Student: What is the target, and where does the binder sit?

Tutor: It is a glyoxalase-like domain-containing protein from Actinomycetes, possibly just one domain of it. A 94-residue minibinder lays its second and third helices across several target strands and loops. Every structure and outcome here is computed by a prediction model, and none is measured.

Student: Here is the target sequence: MRRTTARTRDRKARSVPSPIRTVTVDCEDPYTLALFWGAVVGSPISNEDQPGANEALVETPHGQPNILFLQVPEKKTVKNRLHFDLGPNSASRDEEVERVIALGATLYADFRTDDGMGFVVLADPEGNEFCIERSDAELAATPRDREVD

And here is the starting binder: GKSLKEKLLEILEILEELLEIVEELLDDVEDDDDDDDDDDEDDKDYYKRLIKFARFVIDKLKDFIKKNPDDFSARDYWLYNLVIYKLRRLLRRR

What happens to the binder with Phe53Leu, Arg75Tyr and Lys86Arg?

Tutor: That mutant is predicted to bind far worse. Phe53 in helix 2 originally rests on target Phe111 and Gly118, while Arg75 and Lys86 in helix 3 form salt bridges, to target Glu129 and to Asp85 and Glu133 respectively. The mutant has no reliable placement, so the cause is unclear.

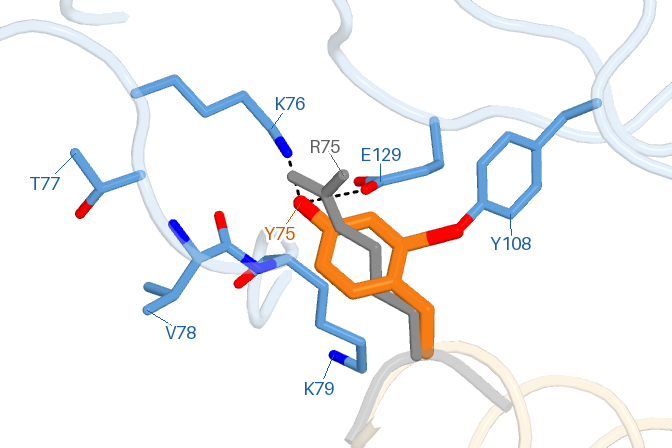
Arg75Tyr is shown near target Lys76, Tyr108 and Glu129, with the old side chain gray, the new one orange and target residues blue. These views use one predicted model apiece and draw its polar contacts as dashes; the discussion ignores those that don't recur across predictions.

Student: What about Asp42Leu, Arg49Lys and Leu90Ile?

Tutor: They score below the starting design, still our baseline. In helix 2, position 42 grazes target Pro143 either way, and Lys49 keeps arginine's packing on target Asp115 and Met117. In helix 3, Ile90 loses leucine's contact with Met117, perhaps because its branching fits less well.

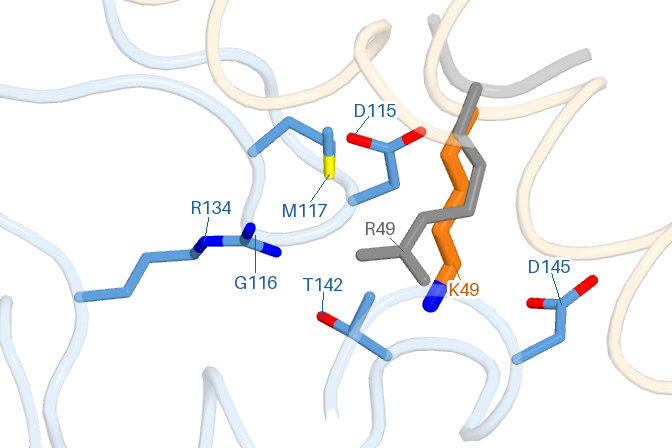
Arg49Lys appears beside target Asp115, Met117 and Arg134.

Student: And Phe56Leu with Val83Ala?

Tutor: The mutant scores level with the baseline, which stays. Leu56 in helix 2 keeps target Phe111 but loses Thr113, and Ala83 in helix 3 keeps target Phe119 but loses Phe111. New contacts from binder Tyr46 and Lys52 may compensate for the smaller side chains.

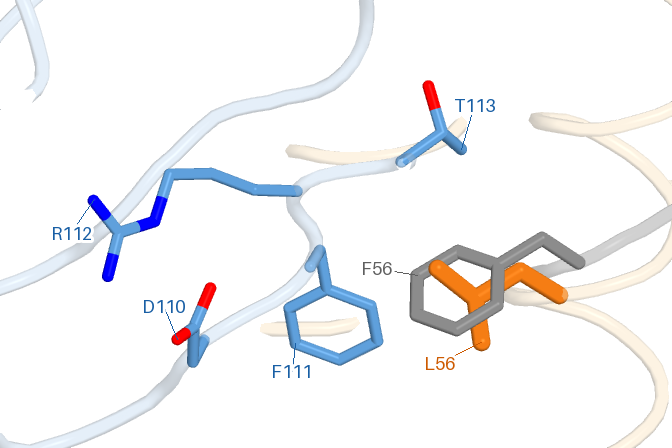
Phe56Leu is drawn with target Phe111 and Thr113.

Student: Suppose Val83Ala comes with Tyr46Phe and Lys60Arg.

Tutor: That is predicted to bind better, and all three carry forward. In helix 2, Tyr46 only brushes target Asp145, whereas Phe46, lacking the polar hydroxyl, lies against target Met117 and Arg144. Arg60 retains lysine's contact with target Phe111 and adds a hydrogen bond to the Asp110 backbone. Ala83 again keeps only target Phe119. Either gain could matter, but neither is isolated.

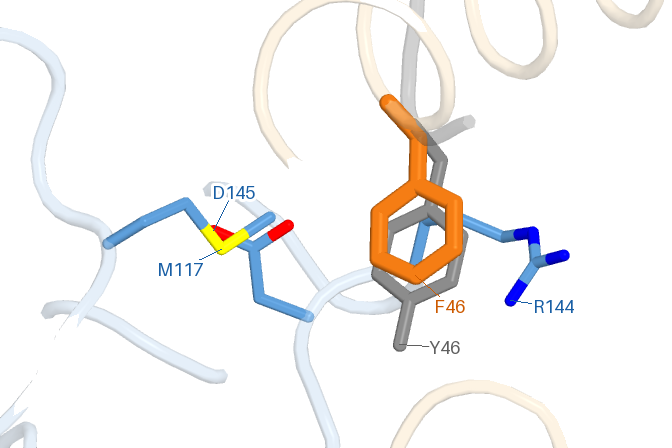
Tyr46Phe is shown with target Met117, Arg144 and Asp145.

Student: From there, what do Arg49Lys, Val57Ser and Tyr80Phe do?

Tutor: They are computed to be strongly unfavorable. Arg49 now forms a salt bridge with target Asp145, which the shorter lysine lacks. Positions 57 in helix 2 and 80 in helix 3 keep their contacts with target Phe111. Binder Phe46 also loses target Arg144, and Lys86 its bridge to target Glu147, suggesting a looser hold on the target's C-terminal stretch.

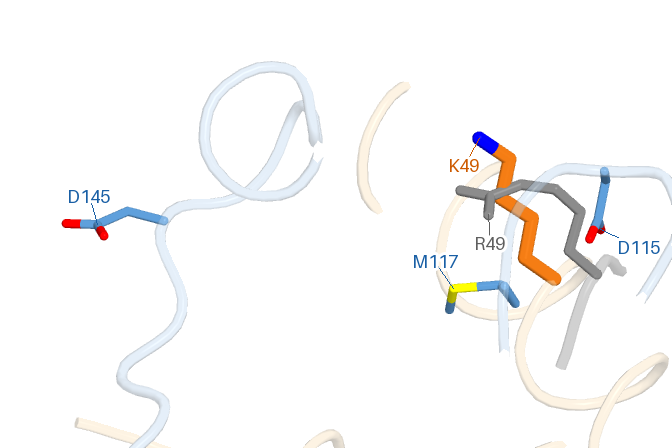
Arg49Lys is drawn near target Asp115, Met117 and Asp145.

Student: How about Arg60Trp, Arg75Ile and Trp78Glu?

Tutor: That mutant is far less likely to bind, by the model, and has no dependable pose. The baseline's Arg60 bonds to target Asp110, Arg75 pairs with target Glu129, and Trp78 in helix 3 covers target Lys79, His83, Val121 and Glu129. Replacing that broad ring with an acid near Glu129 could repel, though all three mutations are suspects.

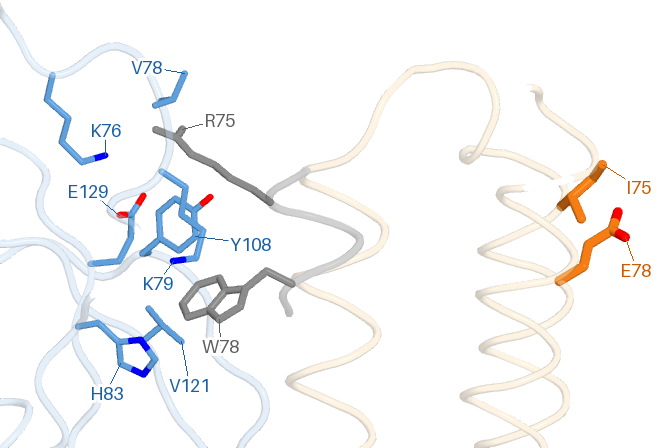
Arg75Ile and Trp78Glu are laid onto the earlier design's pose near target Lys79, Val121 and Glu129.

Student: What of Leu79Phe, Arg89His and Leu90Met, all in helix 3?

Tutor: The prediction is worse binding. Phe79 adds target Val121 to leucine's contacts, and Met90 trades target Glu147 for Met117. His89 only skims target Val148, giving up arginine's salt bridges to Glu147 and Asp149. A short, mostly neutral histidine probably suits this acidic tail poorly.

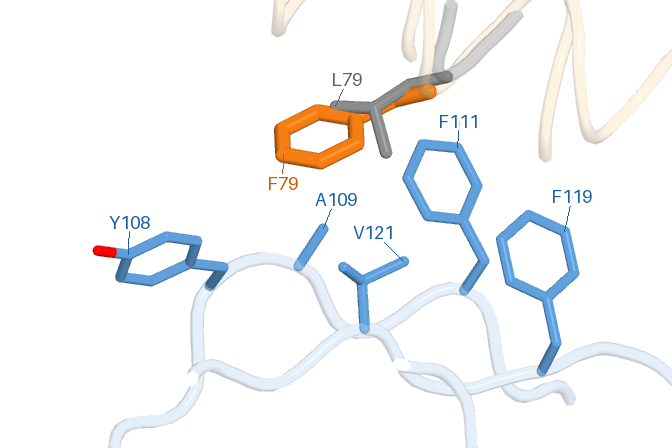
Leu79Phe appears with target Tyr108, Phe111 and Val121.

Student: And Phe46Tyr, Tyr47Trp and Tyr80Phe?

Tutor: This mutant scores far below the baseline. Tyr46 gains a hydrogen bond to target Arg144 but leaves Met117. Next door, Trp47 loses tyrosine's faint touch on Arg144, while Phe80 stays on target Phe111. Salt bridges from binder Asp43, Arg49 and Lys86 to the target's tail disappear, probably outweighing the new bond.

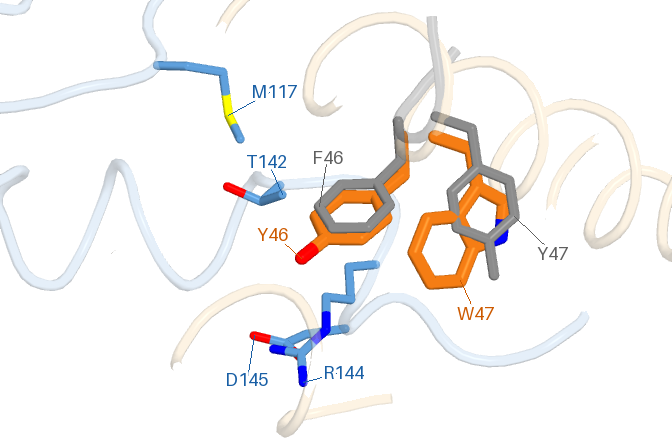
Phe46Tyr and Tyr47Trp are shown near target Met117, Thr142 and Arg144.

Student: What comes of Phe53Asn, Leu82Met and Lys86Met?

Tutor: They are computed to be highly unfavorable, leaving no trustworthy pose. In the baseline, Phe53, Lys86 and helix 3's Leu82 all touch target Phe119, and Lys86 also bridges target Glu133 and Glu147. Polar asparagine likely suits this oily patch poorly, and methionine cannot form salt bridges.

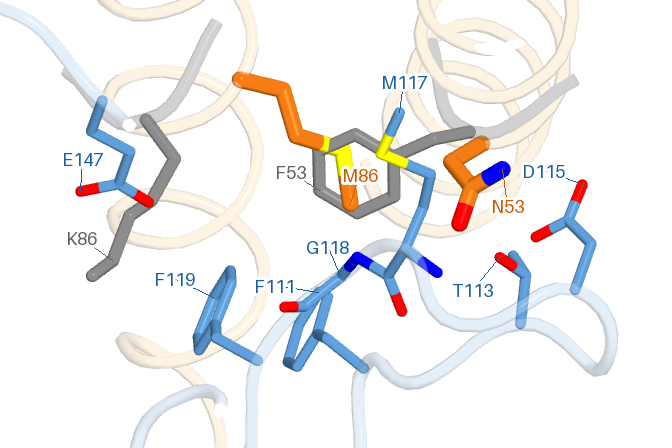
Phe53Asn and Lys86Met are laid onto the earlier design's pose near target Met117, Phe119 and Glu147.

Student: Next, Tyr47Glu and Arg89Lys?

Tutor: Predicted binding is far worse, and the model cannot place the binder with confidence. Tyr47 only grazes target Arg144, whereas Arg89 engages target Glu147, Val148 and Asp149. Lysine keeps the charge but has fewer hydrogen-bond donors; alternatively, Glu47 may sit badly near the acidic tail.

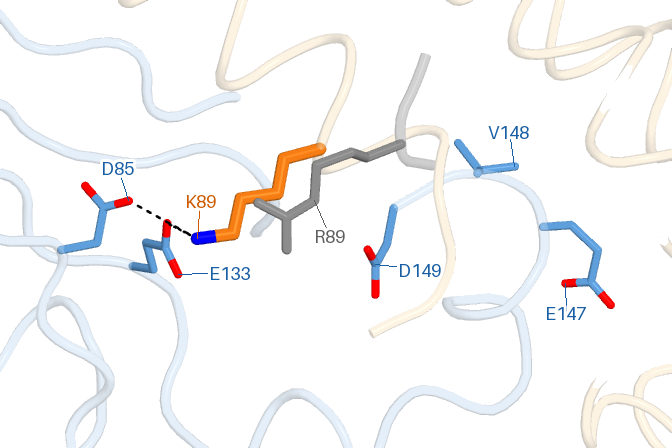
Arg89Lys is drawn with target Glu147, Val148 and Asp149.

Student: How do Asp43Gln and Leu82Ile fare?

Tutor: They make binding less likely, by the model. Ile82 still touches target Phe119, but neutral Gln43 in helix 2 loses aspartate's salt bridge to target Arg144. Binder Arg49 and Lys86 lose bridges too, so Asp43 may help position the target's tail.

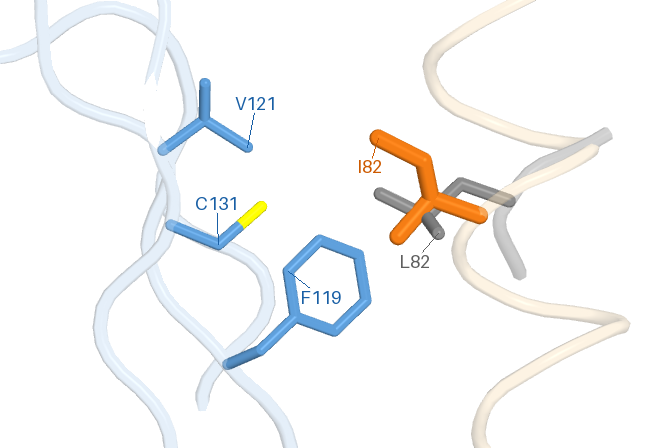
Leu82Ile appears beside target Phe119, Val121 and Cys131.

Student: What about Arg75Leu, Leu79Phe and Arg92Val?

Tutor: The mutant scores well below the baseline, a large drop. Leu75 still packs but cannot hydrogen bond to target Tyr108 or pair with Glu129. Val92, in the loop after helix 3, loses arginine's hold on target Val148 and Asp149. Phe79 again adds target Val121, but the binder shifts, perhaps because polar contacts vanish at both ends of the helix.

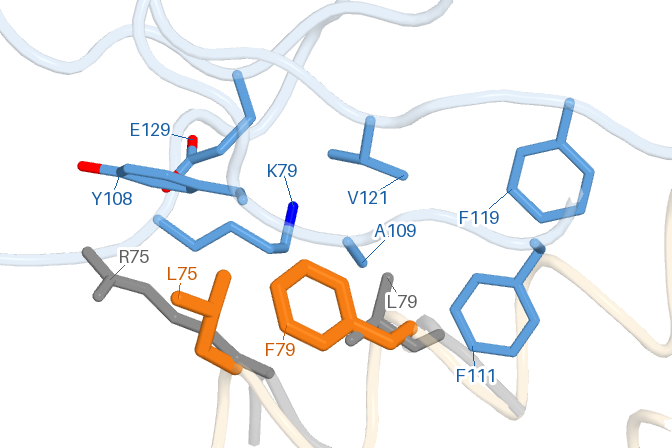
Leu79Phe and Arg75Leu are shown with target Tyr108, Val121 and Glu129.

Student: And Arg60Asn, Arg75Glu and Arg92Ala?

Tutor: That set is computed to be unfavorable. Asn60 keeps target Phe111 but loses the Asp110 backbone bond, Glu75 retains only target Lys79, and Ala92 has no lasting contact. Removing three positive charges probably hurts against this largely acidic surface.

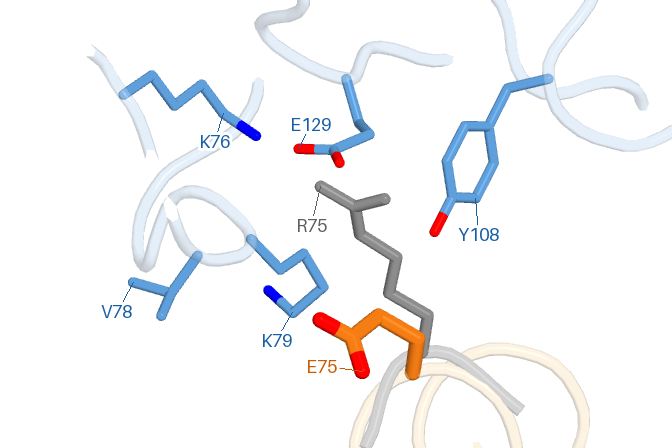
Arg75Glu is drawn near target Lys79, Tyr108 and Glu129.

Student: What happens with Arg55Lys, Phe56Leu and Arg93Ile?

Tutor: The mutant scores above the baseline and replaces it. Position 55 in helix 2 has no stable contact either way, Leu56 keeps target Phe111 but drops Thr113, and Ile93 in the final loop loses a slight touch on target Val148. Binder Lys52 picks up Thr113, but the contacts do not clearly explain the gain.

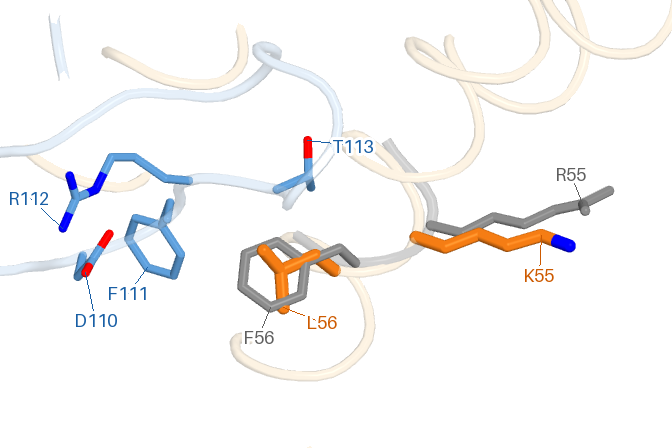
Phe56Leu and Arg55Lys appear near target Phe111 and Thr113.

Student: On that baseline, what about Phe46Tyr and Arg75Tyr?

Tutor: Binding becomes far less likely, by the model, with no credible pose. Phe46's fit against target Met117 and Arg144 may be disturbed, and Tyr75 cannot form arginine's salt bridge to target Glu129. Each has appeared in a much poorer mutant before, though never alone.

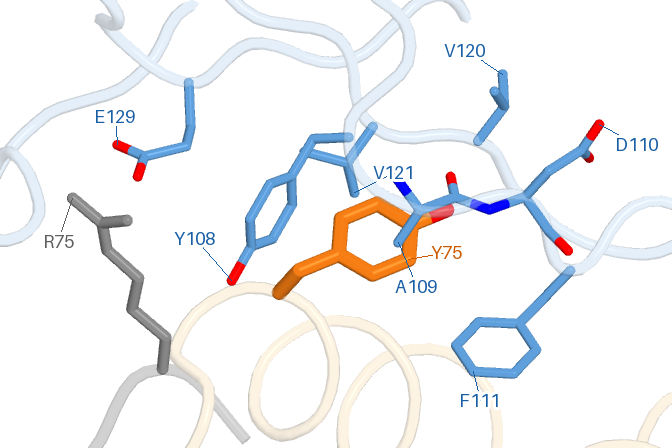
Arg75Tyr is laid onto the earlier design's pose near target Tyr108, Val121 and Glu129.

Student: And Arg60Ser, Arg89His and Arg92Asn?

Tutor: These are predicted to bind worse. The three arginines hydrogen bond to the target backbone at Asp110, Glu147 and Arg146, respectively, and Arg92 also pairs with target Asp149. The replacements lose all of this, presumably lacking the reach and charge.

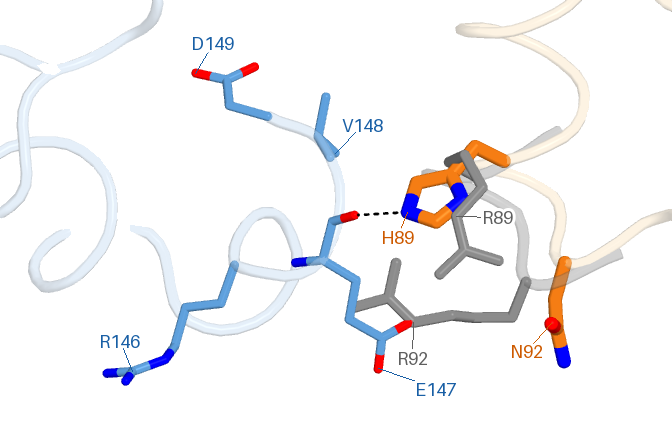
Arg89His and Arg92Asn are shown with target Arg146, Glu147 and Asp149.

Student: What do Ser73Asp and Tyr77Phe do?

Tutor: They are computed to be favorable and join the baseline. Neither position, 73 in the loop before helix 3 or 77 within it, contacts the target steadily before or after. Binder Asp76 gains a hydrogen bond to target Tyr108, while Arg75 loses its bridge to target Glu129. Asp73 might stabilize the start of the helix, but that is conjecture.

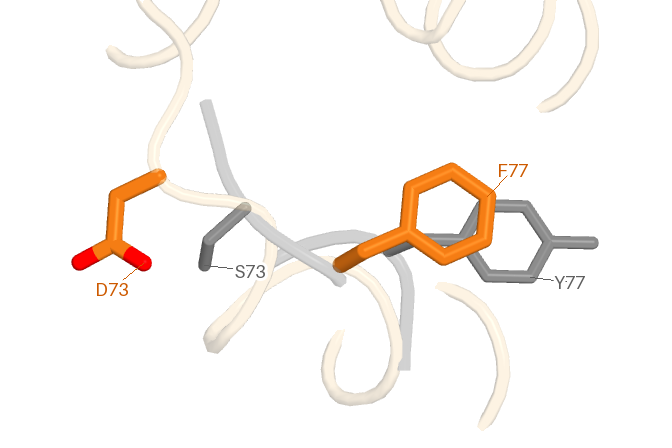
Ser73Asp and Tyr77Phe are shown with no target residue close enough to draw.

Student: How about Arg60Ala, Arg89Phe and Leu90Phe?

Tutor: That mutant scores below the baseline. Ala60 loses the bond to target Asp110, Phe89 trades target Glu147 for Val148, and Phe90 keeps target Met117 but loses Asp145 and Glu147. Aromatic bulk seems a poor substitute for polar contacts along the tail.

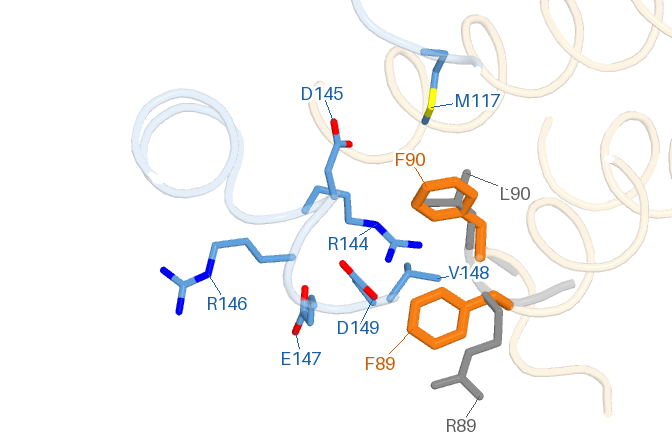
Leu90Phe and Arg89Phe are drawn near target Met117, Glu147 and Val148.

Student: Which design is best overall?

Tutor: The one carrying Tyr46Phe, Arg55Lys, Phe56Leu, Lys60Arg, Ser73Asp, Tyr77Phe, Val83Ala and Arg93Ile. It is predicted to bind far better than the start, with a confidently modelled interface.

Its sequence is: GKSLKEKLLEILEILEELLEIVEELLDDVEDDDDDDDDDDEDDKDFYKRLIKFAKLVIDRLKDFIKKNPDDFDARDFWLYNLAIYKLRRLLRIR

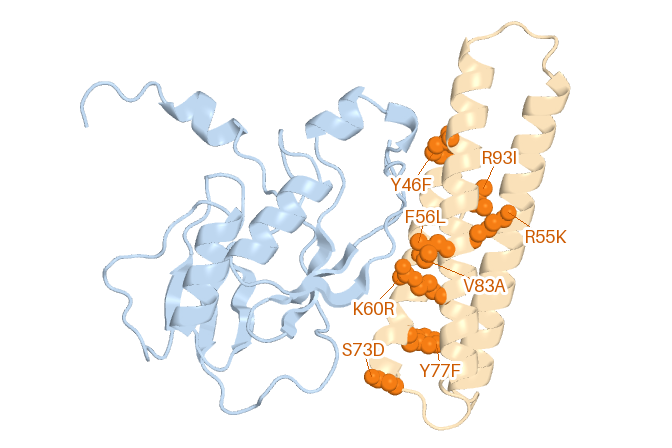
The final complex shows the target in pale blue, the binder in pale orange and side chains that differ from the start as orange spheres.

Student: So what does this target want from a binder?

Tutor: The predictions favor nonpolar packing over target Phe111, Met117, Phe119 and Val121. The binder supplies it with aromatic rings at 46, 53, 78 and 80 and leucines at 56, 79, 82 and 90, while alanine suffices at 83.

Around that center, they favor complementary charges: binder Asp43 against target Arg144, Arg49 against Asp145, Lys86 against Glu133 and Glu147, and Arg92 against Asp149. Binder Arg60, Arg75 and Arg89 hydrogen bond to the target backbone, and Arg75 seems worth keeping even without its salt bridge.

They argue against replacing those arginines, even with lysine, putting polar side chains at 53 or 78, restoring tyrosine at 46, or adding bulk at 79 and 90. Because the mutations come in groups, each preference is an inference.